# Designing a minibinder against adenosylcobinamide kinase

The binder covers a mixed surface on adenosylcobinamide kinase from Mycobacteriales: hydrophobic strands, a glycine-rich loop, and charged side chains from nearby helices and another loop.

Target: MPPPSADPVRPPRTLVLGGARSGKSAYAENLAGADEPVRYVATSVPDPADLDFAERIAVHRQRRPSDWSVIESIDPAGVLADPSTGATLIDDIGTWLTARIDARAAWDAPRGTVGPDADELVAAVAAYPGHLVIVSPEVGMGVIPATRSGRLFRDEIGALNQRLAAACDEAFLVVAGLPLRLK

Starting binder, with two helices and 67 residues: SEYERQLAEYQAQYDVVHAQQKELFERFAANGGKFTPEDQALFIRLLKEIWGIMAKQAEVEEKLAQQ

Co-folded model of the target and the binder:
Amino acid sequence: MPPPSADPVRPPRTLVLGGARSGKSAYAENLAGADEPVRYVATSVPDPADLDFAERIAVHRQRRPSDWSVIESIDPAGVLADPSTGATLIDDIGTWLTARIDARAAWDAPRGTVGPDADELVAAVAAYPGHLVIVSPEVGMGVIPATRSGRLFRDEIGALNQRLAAACDEAFLVVAGLPLRLK
Amino acid sequence: SEYERQLAEYQAQYDVVHAQQKELFERFAANGGKFTPEDQALFIRLLKEIWGIMAKQAEVEEKLAQQ
């Protein structure tokens, strides 16, 4: 006779890493939206000159408008403080980090200047009880950037990705549209 | 300076590990987007090595900026 009660399996928190045009967003969308509506968190501030971003958002809003919601926010930690009954998809951490460095005027500052922002996000992910998928750029397989600002971004996102992977239940690296499980 | 020498050494270490990553990805692609269990373990180890080297580079670069 099986045990009469096991605690409900908690939905996973999943980190999805990949390079530019790796297919990481498509894979993350499939993980989040396979069986349920999605709260999509777009982490960039809208830029009227960025027509590609506006087009992506429009496609999302058309795909399943009744099943998906879209939130444009530079505060994903704040969004996670209000748990959803469906999946939450944050796309992506790299754009968010760029916005935080910009907001603090920190491109010429020492590494760690955005540490409080990273701490807040990691704590929010670690505490999140629901189904969560997070997209972030992978930076440990590329050419080292020639500029200090490029190396700063690489180092900050790389450190943050390790902390996010530790806070998540699963992590994948997507290469050429193909997912590799990291944990 | 000594810090510049250390950065050059970490760059060389990075390049060695990065070359191993590239060879491994060639096998991944040649095998239809799959690793053997041994190659998957190696890939994860190489990625962690890269993360460690990146942390060392960052530490030294900050020290160089304080000179």

All structures and binding outcomes here are computed predictions, with no laboratory measurement behind them. Each round makes replacements in the parent, the best binder so far, and is compared with it.

## Round 1: Y14H and H18V

Is this pair in helix 1 predicted to be an improvement or a regression?

Result: An improvement, and both replacements carry forward. H14 keeps the tyrosine's contact with target I144, trades a backbone hydrogen bond at target G142 for one at G140, and adds another to target R154. V18 gives up a backbone hydrogen bond to target M141 for nonpolar contact, while binder Q21 loses its bond to target G140. Smaller side chains may fit this loop better, though neither is tested alone.

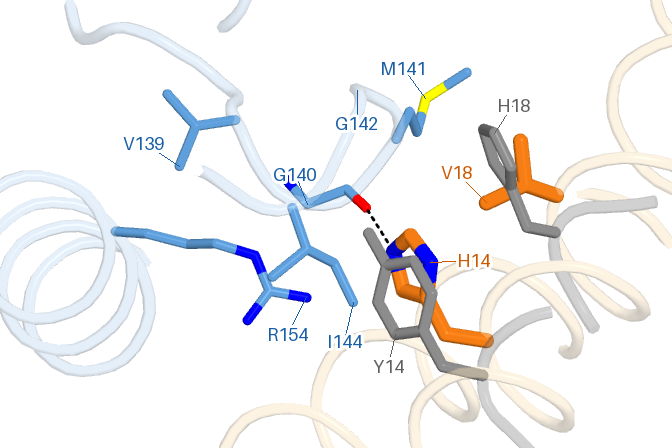
Y14H and H18V near target G140, M141, I144 and R154, with old side chains gray, new ones orange and target residues blue. The close-ups each come from a single predicted structure, whose polar contacts are dashed; the description keeps to bonds found in a majority of the models.

## Round 2: F35M and M54W

Are these replacements likely to hurt the interaction?

Result: Yes, predicted binding falls sharply. In the binder's loop, M35 still touches target L180. In helix 2, W54 adds target V139 and D155 to its neighbors G140 and R154, but binder H14 loses its bond to target G140, and binder F43 and L47 leave target M141. The bulky ring may disturb the surrounding fit.

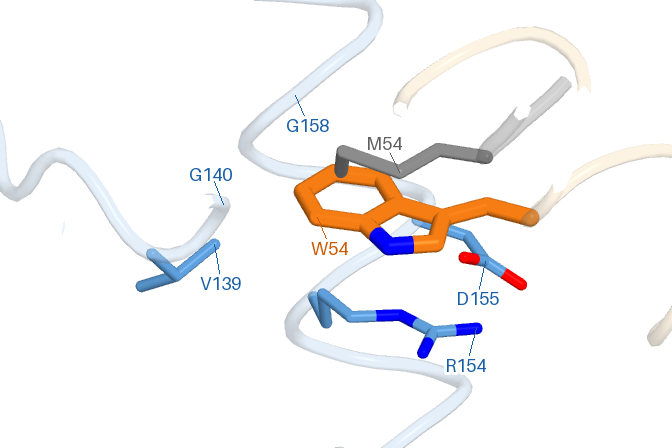
M54W among target V139, G140, R154 and D155.

## Round 3: H14F and F28H

Does this variant hold the modelled target as well as before?

Result: No, far less well, and the prediction settles on no reliable pose. Phenylalanine cannot make H14's hydrogen bonds, and histidine brings polarity to where F28 meets target L178 and L180. Either could be responsible.

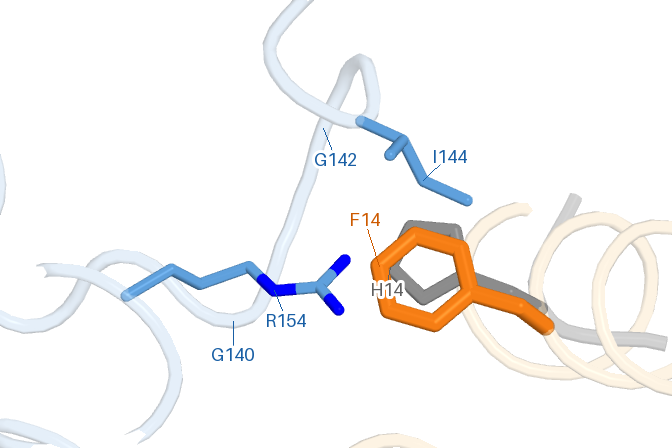
H14F near target G140, I144 and R154.

## Round 4: E61F and E62D

Is predicted binding better or worse with these helix 2 replacements?

Result: Worse. F61 touches target R151 but forfeits the glutamate's salt bridges to R111 and R151. The shorter D62 still pairs with target R111, but loses R111's backbone, P110 and the R148 salt bridge. These arginines seem to favor long acidic partners.

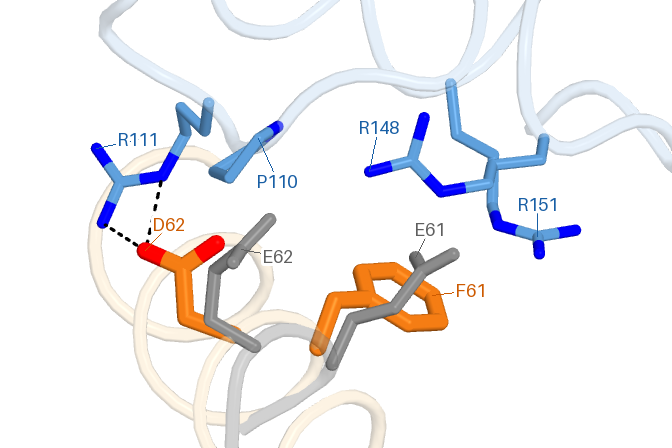
E61F and E62D beside target R111, R148 and R151.

## Round 5: F28L and E62A

Should we expect this pair to weaken the interaction?

Result: Yes, it likely does. L28 reaches target L178 but no longer L180. A62 makes no lasting contact, and binder E61 also loses its salt bridge to target R111. Both ends of the interface give something up, so the cause cannot be assigned to one.

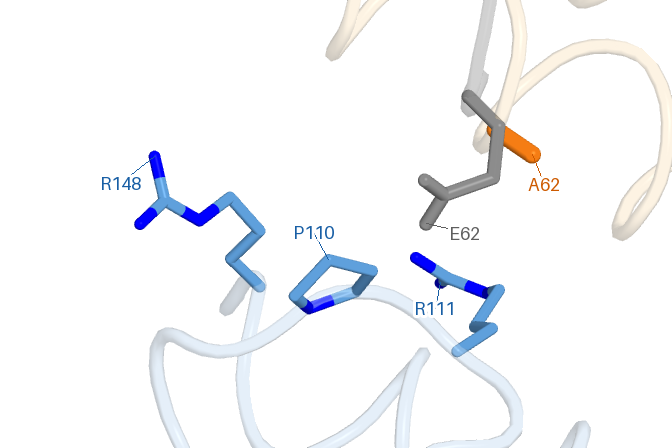
E62A near target P110, R111 and R148.

## Round 6: V18A and E62D

Is this variant predicted to keep the parent's grip?

Result: No, it holds on less well. A18 only grazes target M141, and D62 retains just the salt bridge to target R111. Both replacements preserve chemical character while shortening the side chain, suggesting that reach matters at one or both sites.

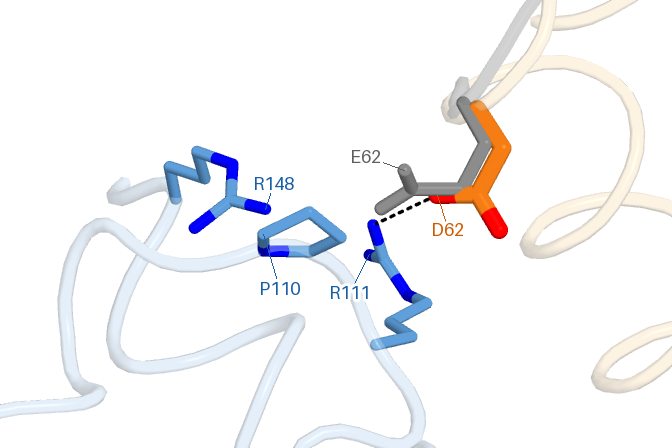
E62D near target P110, R111 and R148.

## Round 7: M54E and E62G

Do the predictions show a gain or a loss here?

Result: A large loss, with no trustworthy placement of the binder. E54 would put a charge where methionine lies against target G140 and R154, close to acidic D155. G62 removes the arginines' partner and may loosen the helix.

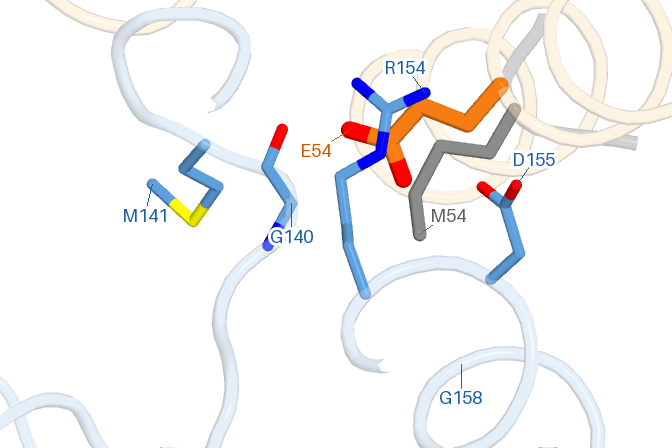
M54E near target G140, R154 and D155.

## Round 8: A58E and E62Y

Are these helix 2 replacements likely to harm binding?

Result: Yes, severely, and the modelled pose is uncertain. A58 sits against target D155, which could repel a glutamate, while tyrosine cannot reproduce E62's salt bridges.

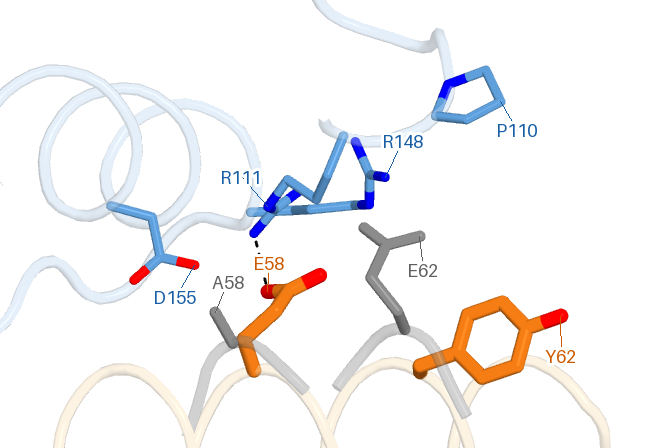
A58E and E62Y near target R111, R148 and D155.

## Round 9: Q11K and L47N

Does the modelled binder hold on as firmly with this pair?

Result: No, it holds less firmly. In helix 1, K11 preserves contact with target I144. In helix 2, N47 abandons target M141 and L182 and merely brushes E138. Losing leucine's hydrophobic contacts is the likelier cause.

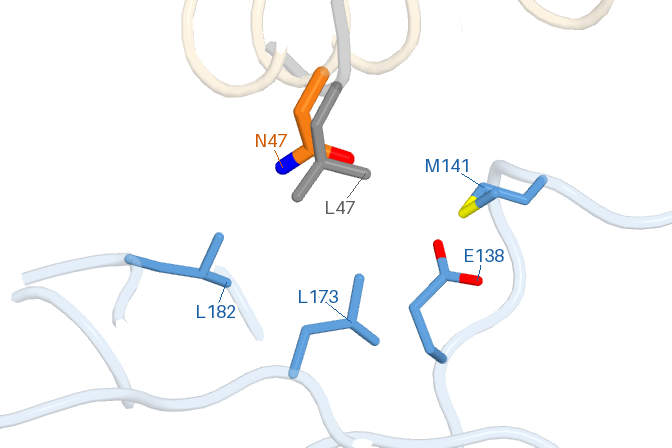
L47N near target E138, M141 and L182.

## Round 10: F25L

Is this helix 1 replacement a predicted improvement or a regression?

Result: An improvement, and it joins the parent. Where the parent's phenylalanine touches target V175, leucine meets both V175 and M141, although binder L47 loses M141. A branched aliphatic side chain apparently fits this hydrophobic spot better than a flat ring.

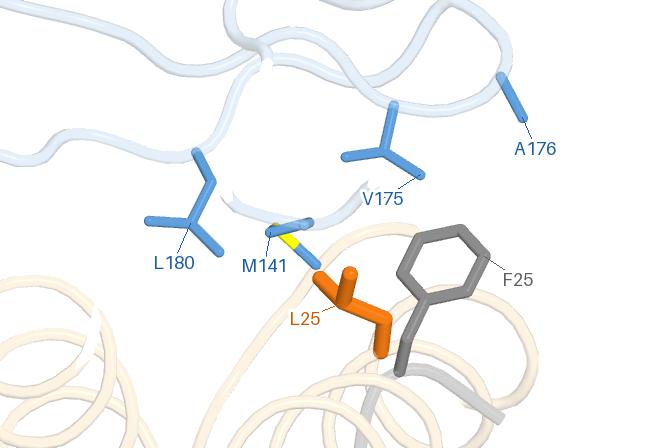
F25L beside target M141 and V175.

## Round 11: F43L

Is the same exchange in helix 2 likely to hurt?

Result: Yes, predicted binding weakens. F43 spans target M141, L173, L180 and L182, whereas leucine reaches only L180. This broad hydrophobic patch seems to need the larger ring.

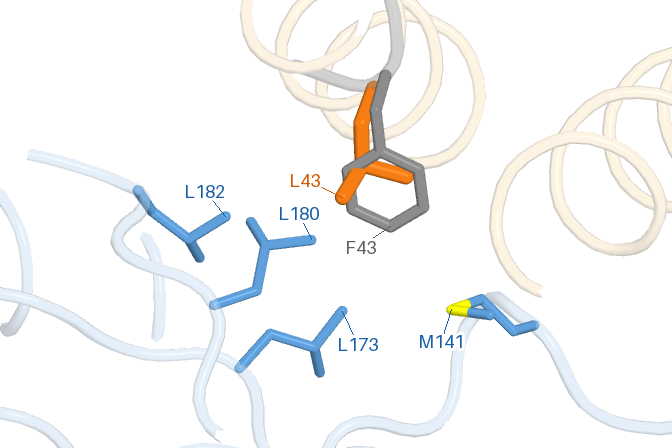
F43L among target M141, L173, L180 and L182.

## Round 12: A58E

With this replacement alone, is the binder expected to hold on as well?

Result: No, far less well. E58 touches target R111 but brings its negative charge close to target D155. Binder E61 loses its salt bridge to R111, and binder E62 its bond to that residue's backbone. Repulsion and crowding plausibly explain this, and may also have contributed in round 8.

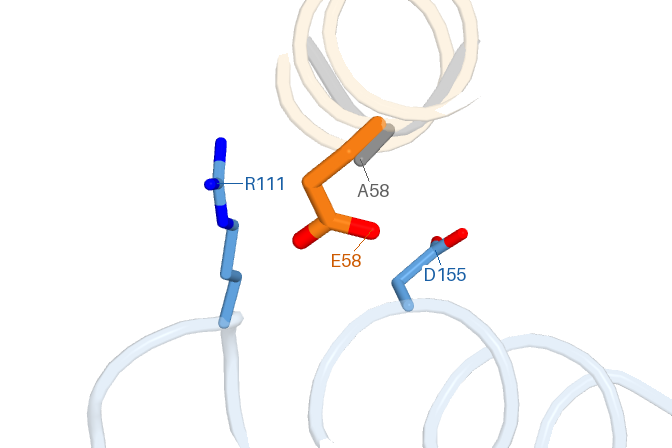
A58E beside target R111 and D155.

## Round 13: A29V

Does this helix 1 replacement raise or lower predicted binding?

Result: It raises it, and is kept. Alanine scarcely reaches target L178, while valine rests against it. The extra methyl groups probably fill a small hydrophobic gap.

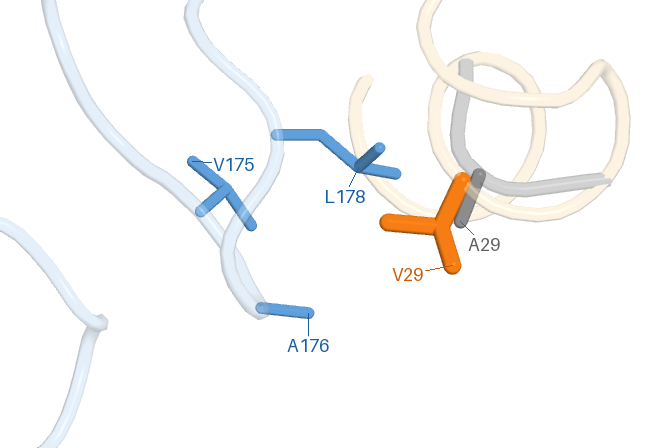
A29V near target V175, A176 and L178.

## Round 14: F28H and E62Y

Would this combination be expected to damage the interaction?

Result: Yes, greatly. H28 keeps target L180 but loses L178. Y62 touches only target P110, and binder E61's salt bridge to target R111 disappears too. Hydrophobic and charged contacts suffer together, leaving their shares unresolved.

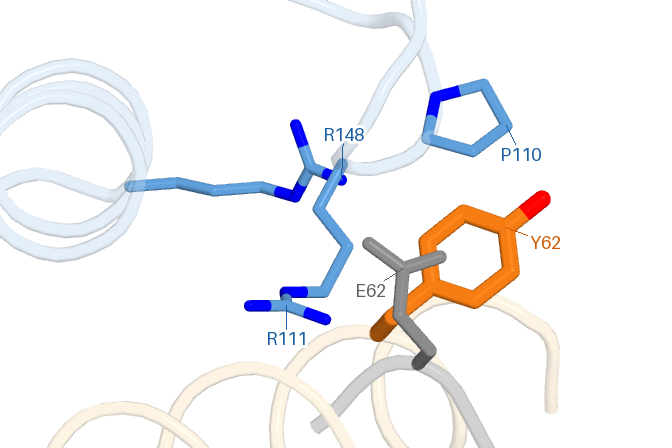
E62Y near target P110, R111 and R148.

## Round 15: A12K

Is this variant predicted to bind as well as the parent?

Result: Yes, about as well, and the parent stays unchanged. Neither side chain at this helix 1 position makes sustained contact with the target, which probably explains the indifference.

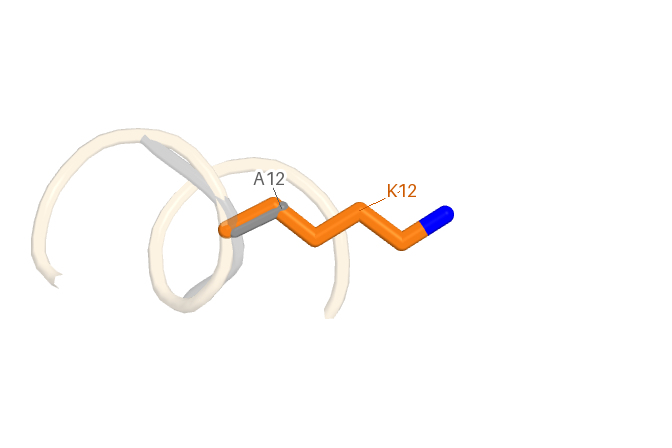
A12K, with no target residue close enough to show.

## Round 16: Q6M and Q21N

Is this helix 1 pair a step forward or back in predicted binding?

Result: A step forward, and both are kept. Position 6 stays off the interface, and N21 touches target M141 as glutamine did. Elsewhere, binder L47 regains target M141 and binder W51 forms a hydrogen bond to target E138. Contacts at the replaced positions do not explain the gain.

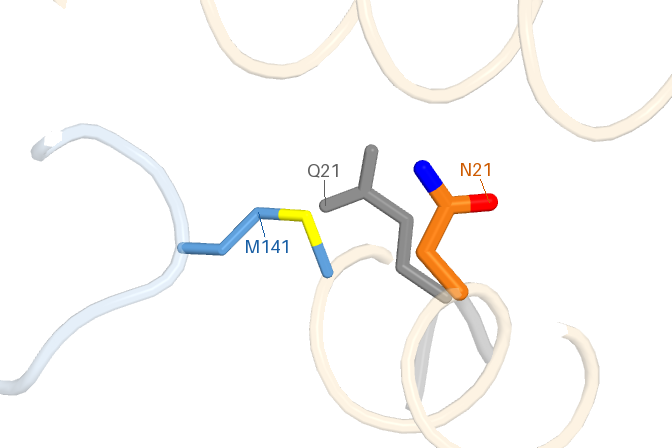
Q21N beside target M141.

## The final design

The best design carries Q6M, Y14H, H18V, Q21N, F25L and A29V. It is predicted to bind far better than the starting binder, with a confidently modelled interface.

Final binder: SEYERMLAEYQAQHDVVVAQNKELLERFVANGGKFTPEDQALFIRLLKEIWGIMAKQAEVEEKLAQQ

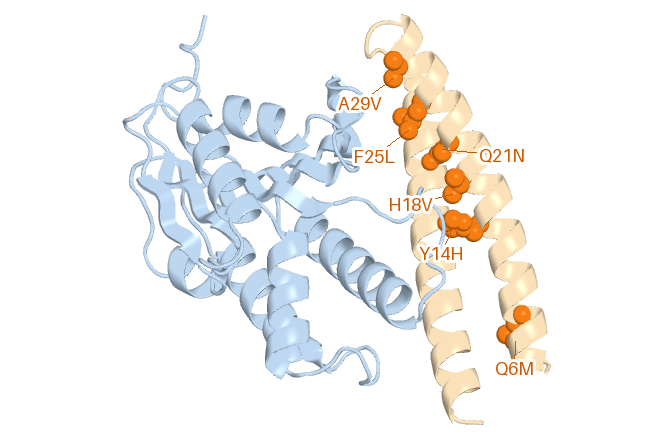
The final complex, with the target pale blue, the binder pale orange and side chains that differ from the start as orange spheres.

## What this target wants

Over the target's strands and M141, the predictions favor hydrophobic side chains of matched size: leucine at binder position 25, valine at 29 and phenylalanine at 43, each supported by a single replacement. Paired replacements also support keeping F28 and L47.

Along the target's G140 loop, they favor binder H14 for hydrogen bonding together with a compact V18, and M54 over tryptophan or glutamate. Facing target R111, R148 and R151, they favor glutamates at binder positions 61 and 62. Every variant lacking E62 fares worse, although each carries another replacement.

The predictions argue against an acid at binder position 58, where small, neutral alanine sits beside target D155. They also suggest avoiding polar side chains on the hydrophobic patch, and shorter or uncharged partners for that arginine cluster.